Interviewer: The target is a DUF5063 domain-containing protein from Hahella, possibly just one domain of it, with this sequence: MKTIEPSSEQTQRFVELAREYCQWSEARPGSAEEEMATAARLLAKLYATILELPFEPAGTDLEFETMTHDAWQKIYQRFGSMPFTQYRDIDDPFDMQSASVNAGDIADDLADIYRDMKDGLSLWDHNHTREAVCYWEESFRIHWGQHAIDALKALHWRRHNC

The starting design is a 70-residue minibinder: MRLLLLHLRRLPEKYPEEGMEIEIEEEYVRVRVRDVEFRVYYDGRVAASNAERLKRLGRFGKELRYIARR

Predicted structure:
């Protein structure tokens, strides 16, 4: 049989990207320009690839070790390597009546995405592969997806208008 | 695992100054922050008397609403 299931290939690609993202997050930072370029590339690839994964509901609740806040804080501090911290952020882009603007935080975005990637890899590496995919897909919808797109907008502007 | 509860429980650790409290009930999670109280049901529904107050909580409020969106 020569046909490869697209979901199988895309799942393995996402796992590889999640590992690359976590390894980059854990590594000593490069220059500010290198960090912005790497963040933009990896976030774009993670976002595109997650959209191609098949979604199937988790069959069981599985208890597993998740990242501690202290581990998250370490990565948050590591992303001080970015040449900016805050950017202007809006809440609901369809609320045309609101003048409200929040401050986004690039290090927060990157650390939160790291946490979700790492926690899913914990499931994957203990052979809970279906649960890992479900974790990443649901967390994309309710958590890291917004962080990724907010960060990409800020990174794109900073890299191409400054 | 209950991913909604996992993400809700991480917010007090990340924003301890906000004073967020969570109580787990059978059909929903009750959340209190400042003078706002609301329920987040496991299907994603949110029941609150004045959800617009959450807009004034900045980044924290955005993350909370995002987790709880329908």
């Amino acid at each position: 049989m020569k046909t490869i299931e697209p979901s199988s290939e895309q799942t393995q690609r996402f796992v590889e990207l999640a590992r690359e993202y976590c390894q980059w997050s854990e590594a000593r930072p490069g220059s500010a320009e290198e960090e912005m370029a790497t963040a933009a590339r990896l976030l774009a690839k993670l976002y595109a690839t997650i959209l191609e994964l098949p979604f199937e509901p988790a069959g069981t609740d599985l208890e597993f070790e998740t990242m501690t806040h202290d581990a998250w804080q370490k990565i948050y501090q590591r992303f001080g390597s970015m040449p900016f911290t805050q950017y202007r952020d809006i809440d609901d882009p369809f609320d045309m009546q609101s003048a409200s603007v929040n401050a986004g935080d690039i290090a927060d975005d990157l650390a939160d995405i790291y946490r979700d990637m790492k926690d899913g890899l914990s499931l994957w590496d203990h052979n809970h592969t279906r649960e890992a995919v479900c974790y990443w897909e649901e967390s994309f919808r309710i958590h890291w997806g917004q962080h990724a797109i907010d960060a990409l907008k800020a990174l794109h502007w900073r890299r191409h208008n400054c | 695992m209950r991913l909604l509860l996992l993400h809700l429980r991480r917010l007090p650790e990340k924003y301890p100054e906000e004073g967020m409290e969570i109580e787990i009930e059978e059909e929903y999670v009750r959340v209190r922050v400042r003078d706002v109280e609301f329920r987040v049901y496991y299907d994603g529904r949110v029941a609150a008397s004045n959800a617009e107050r959450l807009k004034r909580l900045g980044r924290f409020g955005k993350e909370l609403r995002y987790i709880a969106r329908r």

What is the site like?

Designer: It is mostly helical and very acidic. The binder's first helix lies against target Y135, E138, I142 and H143, and reaches D108, D112 and D119. Its third helix faces target D89, D91, Q146, H147 and D150. All structures and binding changes here are computed predictions, not observations. Each mutant is built on the reference, the best design so far, and compared with it.

Interviewer: Which direction does predicted binding move with L3V?

Designer: Upward, so this becomes the reference. In the first helix, valine rests on target Y135 and E138 just as leucine does. Binder L6 also picks up target F64, and binder R59 the backbone of target A103, so the shorter side chain may let the binder settle differently.

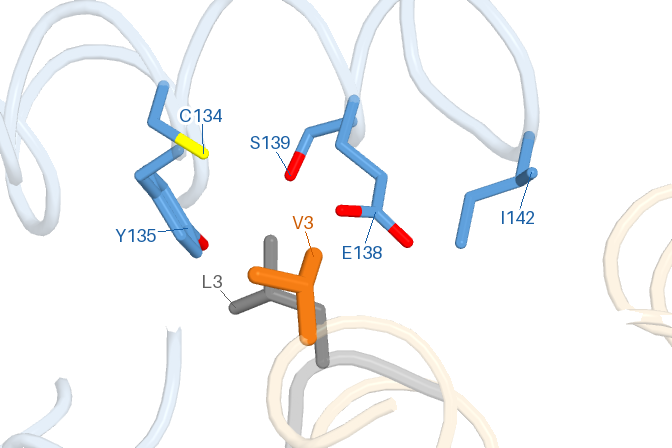
L3V near target Y135 and E138, with the old side chain gray, the new one orange and target residues blue. Here and below, any dashes link polar atoms that lie close in one sampled model; some don't hold up in repeat predictions, and the text doesn't count them.

Interviewer: Where is R59K predicted to land relative to the reference?

Designer: On par, so arginine stays. Lysine at this third-helix position gives up the hydrogen bond to target A103, but keeps the salt bridge to D108 and adds one to D105. Either positive side chain seems to serve.

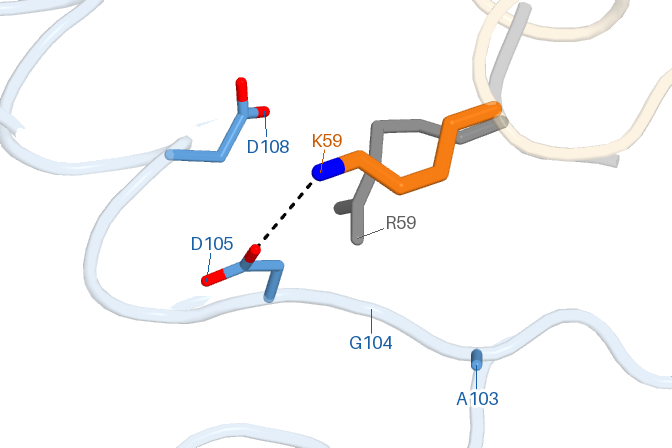
R59K with target A103, D105 and D108.

Interviewer: How does V3Y look for modelled binding?

Designer: Unremarkable, with binding about unchanged, and valine remains. Tyrosine extends the contacts from target Y135 and E138 to F64 and C134, while binder L6 loses F64. There is evidently room for a ring, so size alone cannot explain valine's advantage over leucine.

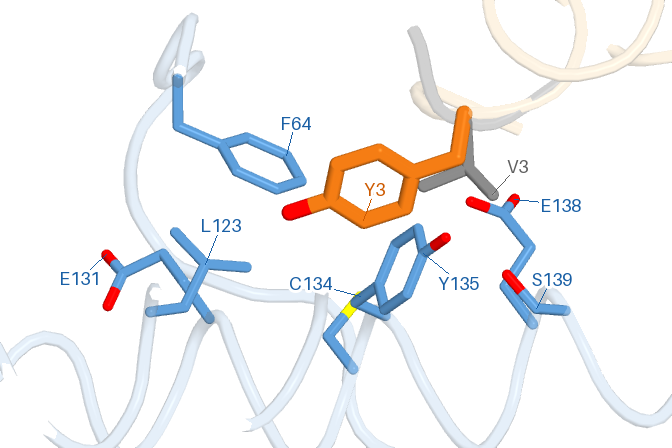
V3Y with target F64, C134, Y135 and E138.

Interviewer: What happens to predicted binding in G58S/K62L?

Designer: It likely goes down, and the pair is dropped. Binder K62 forms salt bridges with target D89 and D150 and a hydrogen bond to the I90 backbone. Leucine can make none of these, and neither it nor the loop serine holds a steady contact. The binder also shifts. Losing the polar side chain is a plausible cause, but serine may contribute.

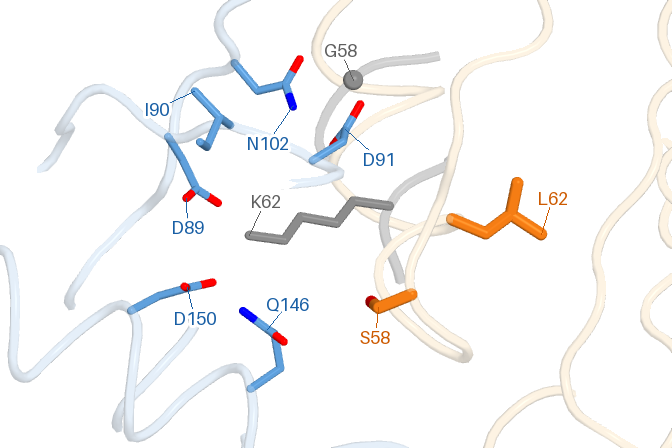
G58S/K62L with target D89, I90, N102 and D150.

Interviewer: Which way does R2N move the prediction?

Designer: Nowhere; it stays about flat, and R2 is retained. This first-helix arginine only grazes target D61 and E63, so little is lost when asparagine makes no lasting contact.

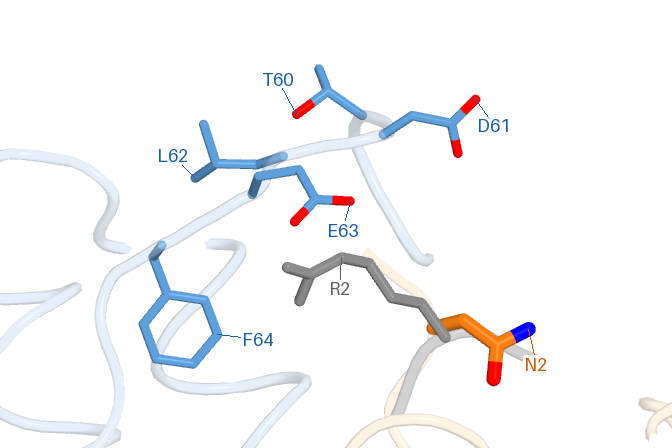
R2N with target D61 and E63.

Interviewer: Where does P12A land against the reference?

Designer: Above it in predicted binding, and it is carried forward. Neither residue steadily touches the target. Proline strains a helix whereas alanine suits one, so the first helix may be better formed. Farther off, binder R59 trades target A103 for D89, D109 and H147.

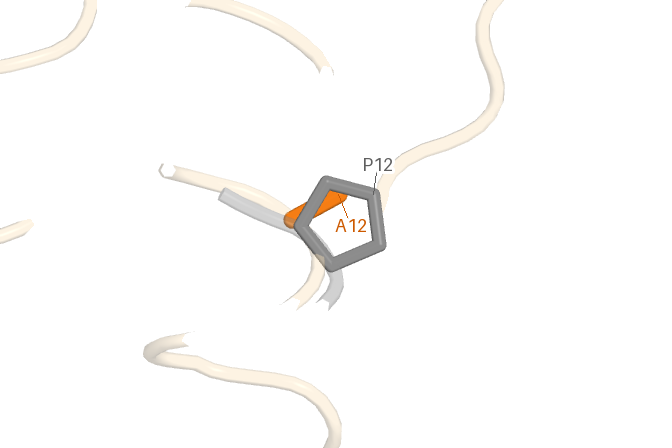
P12A, with no target residue close enough to draw.

Interviewer: How does K62Q look?

Designer: Predicted binding is much the same, so lysine stays. Glutamine loses the salt bridges to target D89 and D150 but hydrogen-bonds to D89 and N102, while binder E13 gains a salt bridge to target R115. Positive charge at 62 appears dispensable.

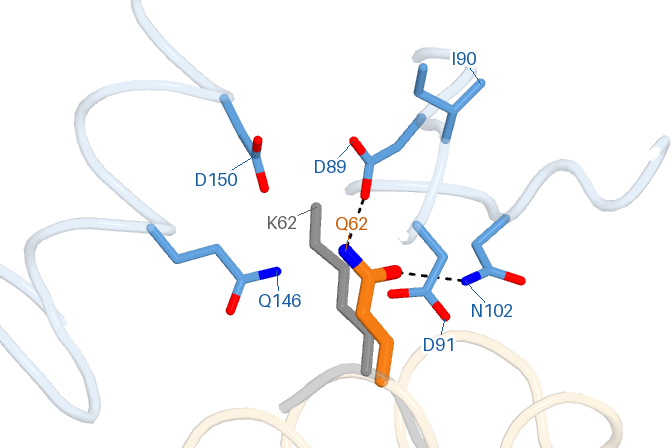
K62Q with target D89, N102 and D150.

Interviewer: What happens to binding with R70H?

Designer: It is expected to stay put, and the replacement is not kept. At the binder's tail, arginine has no stable partner. Histidine leans on target I142, apparently too peripheral a contact to matter.

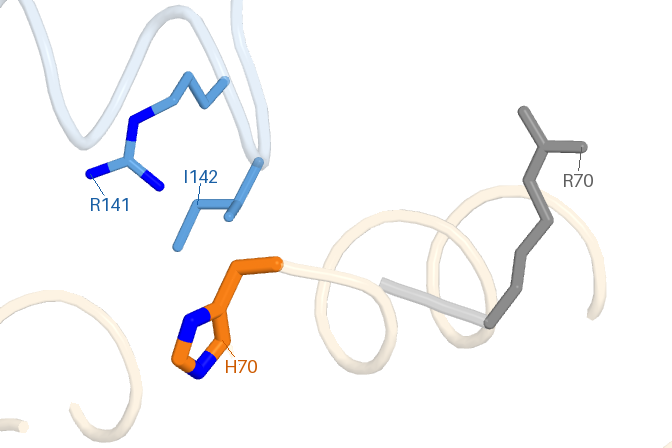
R70H near target R141 and I142, with the old binder laid onto the new pose.

Interviewer: Which direction does computed binding take with Y42K/K62E?

Designer: Upward, and both join the reference. Binder loop position 42 has no steady contact either way. Glutamate at 62 exchanges lysine's salt bridges for hydrogen bonds to target N102 and Q146, and the binder's G58 backbone also bonds to N102. These may offset the repulsion expected from target D89, D91 and D150, but neither replacement can be credited alone.

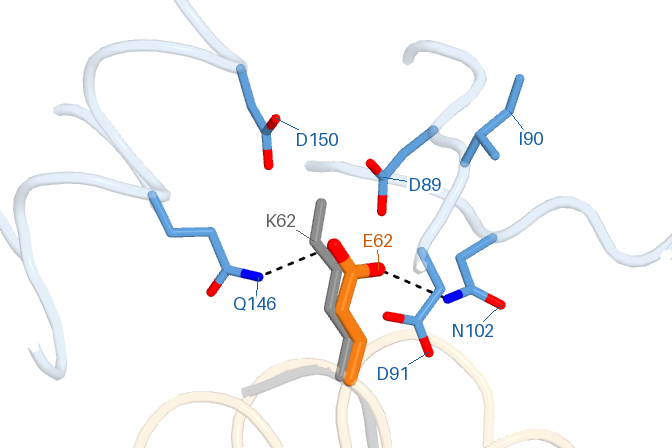
K62E with target D89, D91, N102, Q146 and D150.

Interviewer: Where does K14L land in the predictions?

Designer: Far below the reference, so it is discarded. From the first helix, lysine bridges target D108 and D112. Leucine cannot pair with those acids and touches target H69 instead. The binder repositions, and its K55 and G58 lose links to target D95 and N102, suggesting that K14 is an anchor.

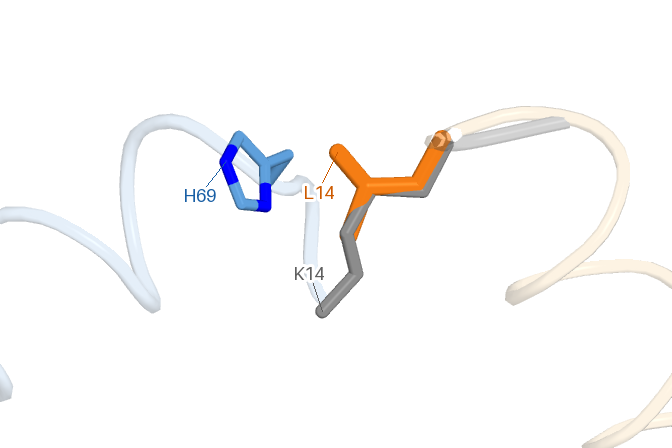
K14L near target H69, with the old binder laid onto the new pose.

Interviewer: How does binder E63T look for predicted binding?

Designer: Poor; it deteriorates, and glutamate stays. The contacts do not explain this well, since threonine removes a negative charge near target D108 and D112. It only brushes target Q146, and binder K14 loses its packing against D108. Perhaps glutamate helps position that lysine or supports the third helix.

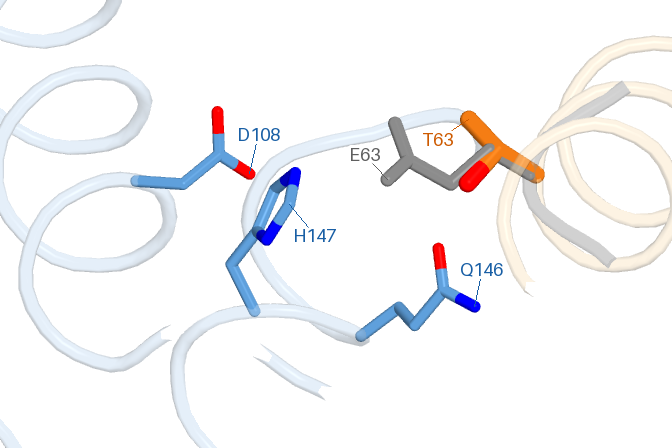
E63T with target D108, Q146 and H147.

Interviewer: What happens to modelled binding with R65N?

Designer: It likely holds level, and R65 remains. Asparagine loses the third helix's salt bridge to target D91, while binder Y66 gains hydrogen bonds to the target backbone at F140 and Q146. The bridge seems replaceable.

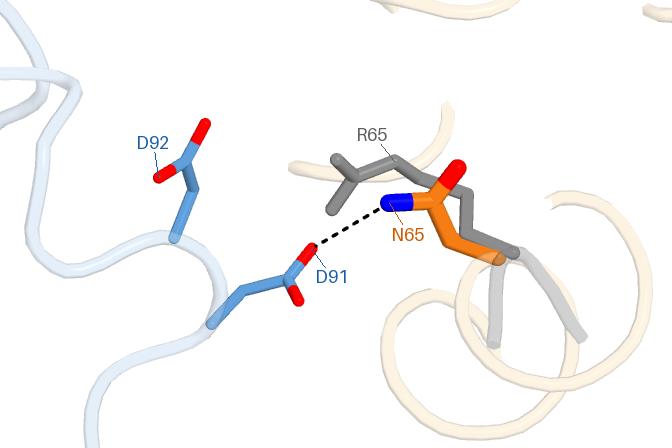
R65N with target D91 and D92.

Interviewer: Which direction does Y66W move predicted binding?

Designer: Upward, making it the reference. Tyrosine, in the third helix, sits on target I142 and Q146; tryptophan lies against Q146 and H147. Its broader ring may cover this surface better, outweighing lost links such as binder R10 to target D116 and binder E62 to Q146.

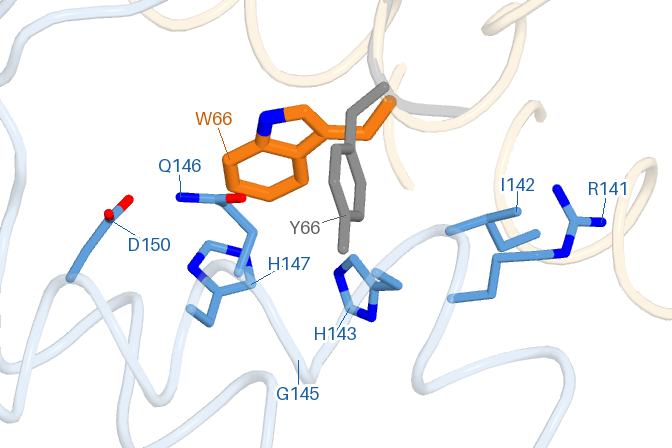
Y66W with target I142, Q146 and H147.

Interviewer: Where is E62M expected to land?

Designer: Below the reference, so glutamate is kept. Methionine still touches target D91 and N102, but the hydrogen bonds to N102 from binder positions 62 and 58 both vanish, as does binder K55's bridge to target D92. Polar bonding seems to matter more here than relieving charge repulsion.

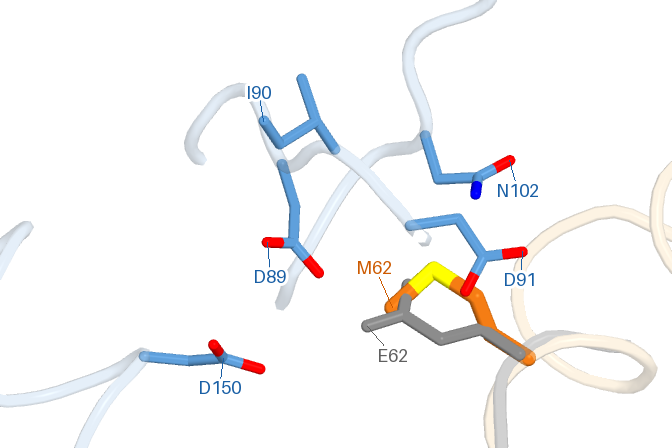
E62M with target D89, D91 and N102.

Interviewer: How does R10Y/W66L look?

Designer: Very poor; predicted binding falls sharply, and neither is adopted. In the first helix, tyrosine reduces arginine's salt bridge with target D119 to a hydrogen bond. Leucine at 66 touches target I142 and Q146 but leaves H147. Either change could be costly, and this mutant cannot separate them.

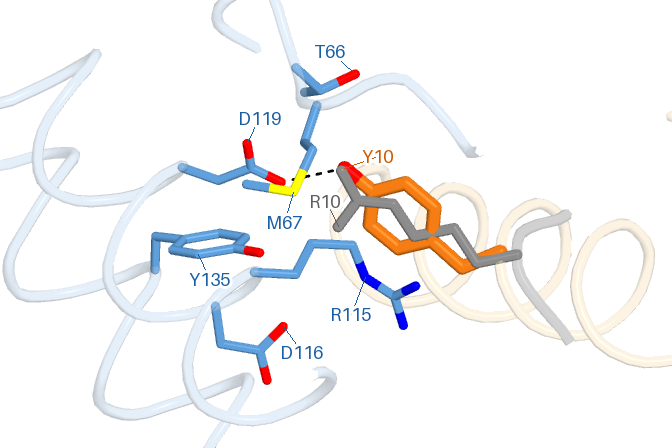
R10Y with target R115, D116 and D119.

Interviewer: What happens to predicted binding in R59H/W66I?

Designer: It drops a long way, and the reference stands. Binder R59 bridges target D89, D109 and D150, whereas the shorter, mostly neutral histidine scarcely reaches the target. Isoleucine, like leucine, misses target H147. Lost charge and lost ring surface may both count.

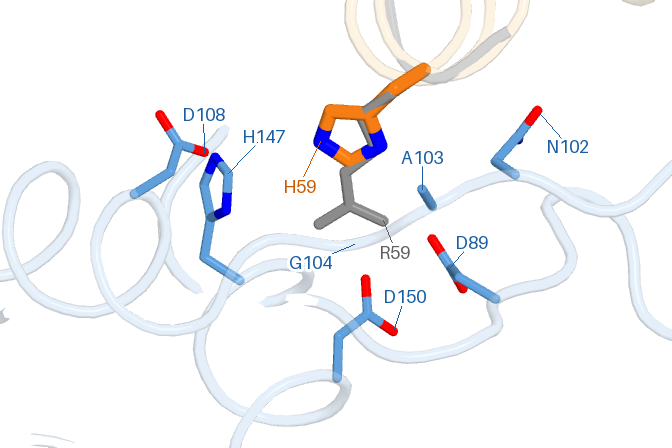
R59H with target D89, G104, D108 and D150.

Interviewer: Which direction does modelled binding move with E13Y?

Designer: Neither; it is essentially flat, so E13 stays. Tyrosine turns a glancing first-helix contact with target H69 into real packing, but that patch appears to offer little reward.

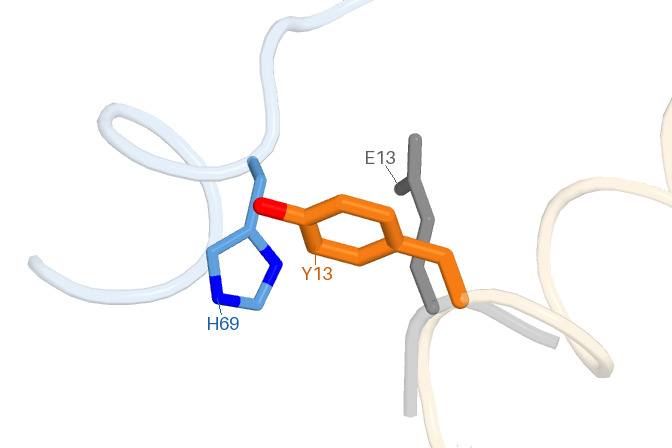
E13Y with target H69.

Interviewer: Where does H7Q/G58D land?

Designer: Far below the reference in predicted binding, and it is set aside. In the first helix, glutamine keeps histidine's packing on target I142 and H143 but swaps its hydrogen bond to S139 for ones to D116 and H143. Aspartate at 58 loses the backbone bond to target N102 and brings negative charge toward an acidic surface. The blame cannot be assigned to either alone.

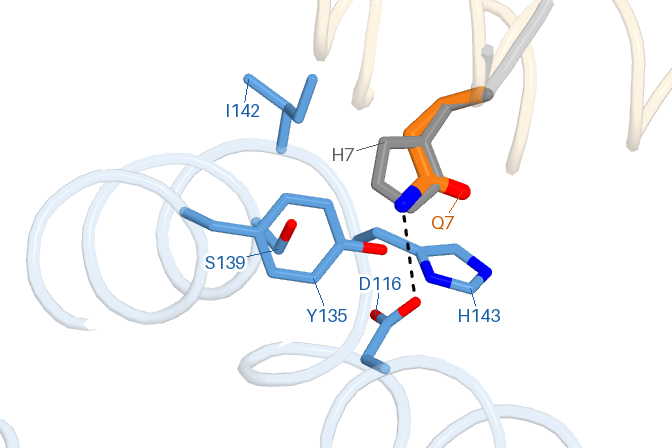
H7Q with target D116, S139, I142 and H143.

Interviewer: How does E62K/W66R look for binding?

Designer: Poor; it is predicted to weaken, so the reference holds. Lysine restores the salt bridges to target D89 and D150, but the N102 hydrogen bonds go, and arginine at 66 keeps Q146 while losing H147. Whichever matters more, extra positive charge does not guarantee a gain.

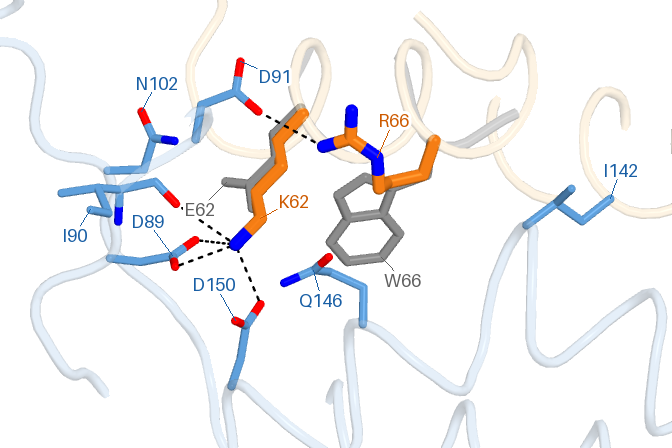
E62K/W66R with target D89, N102, Q146 and D150.

Interviewer: Which design is best overall?

Designer: L3V/P12A/Y42K/K62E/Y66W, predicted to bind far better than the start, with a confidently modelled interface: MRVLLLHLRRLAEKYPEEGMEIEIEEEYVRVRVRDVEFRVYKDGRVAASNAERLKRLGRFGEELRWIARR

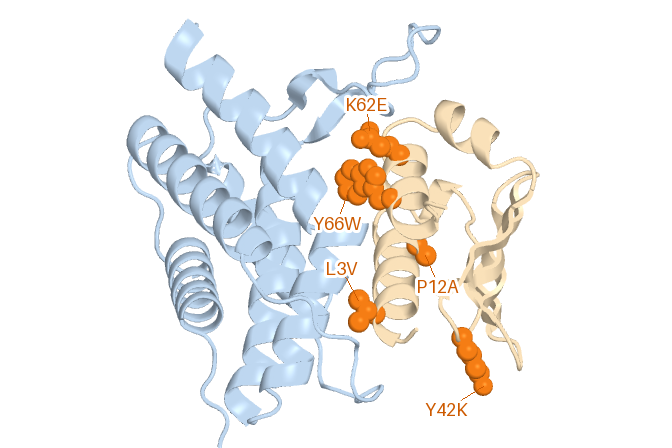
The whole final complex, with the target pale blue, the binder pale orange and side chains that differ from the start as orange spheres.

Interviewer: What does this target want from a binder?

Designer: The predictions favor well-placed positive charges. The clearest is binder K14 against target D108 and D112. Binder R59, where lysine also serves, and R10 meet other acids, though their charges are removed only in paired replacements. In the first helix, the predictions favor valine or tyrosine at 3 on target Y135 and E138, alanine over proline at 12, and keeping H7 by target S139 and I142.

At the other end, they favor tryptophan at 66 across target Q146 and H147, a polar side chain at 62, and retaining G58 and E63, with 58 and 62 bonding to target N102. Binder positions 2, 13, 65 and 70 look tolerant. They argue against hydrophobic side chains at 14 or 62, against giving up the ring at 66, and against assuming that every acid near this acidic surface should go.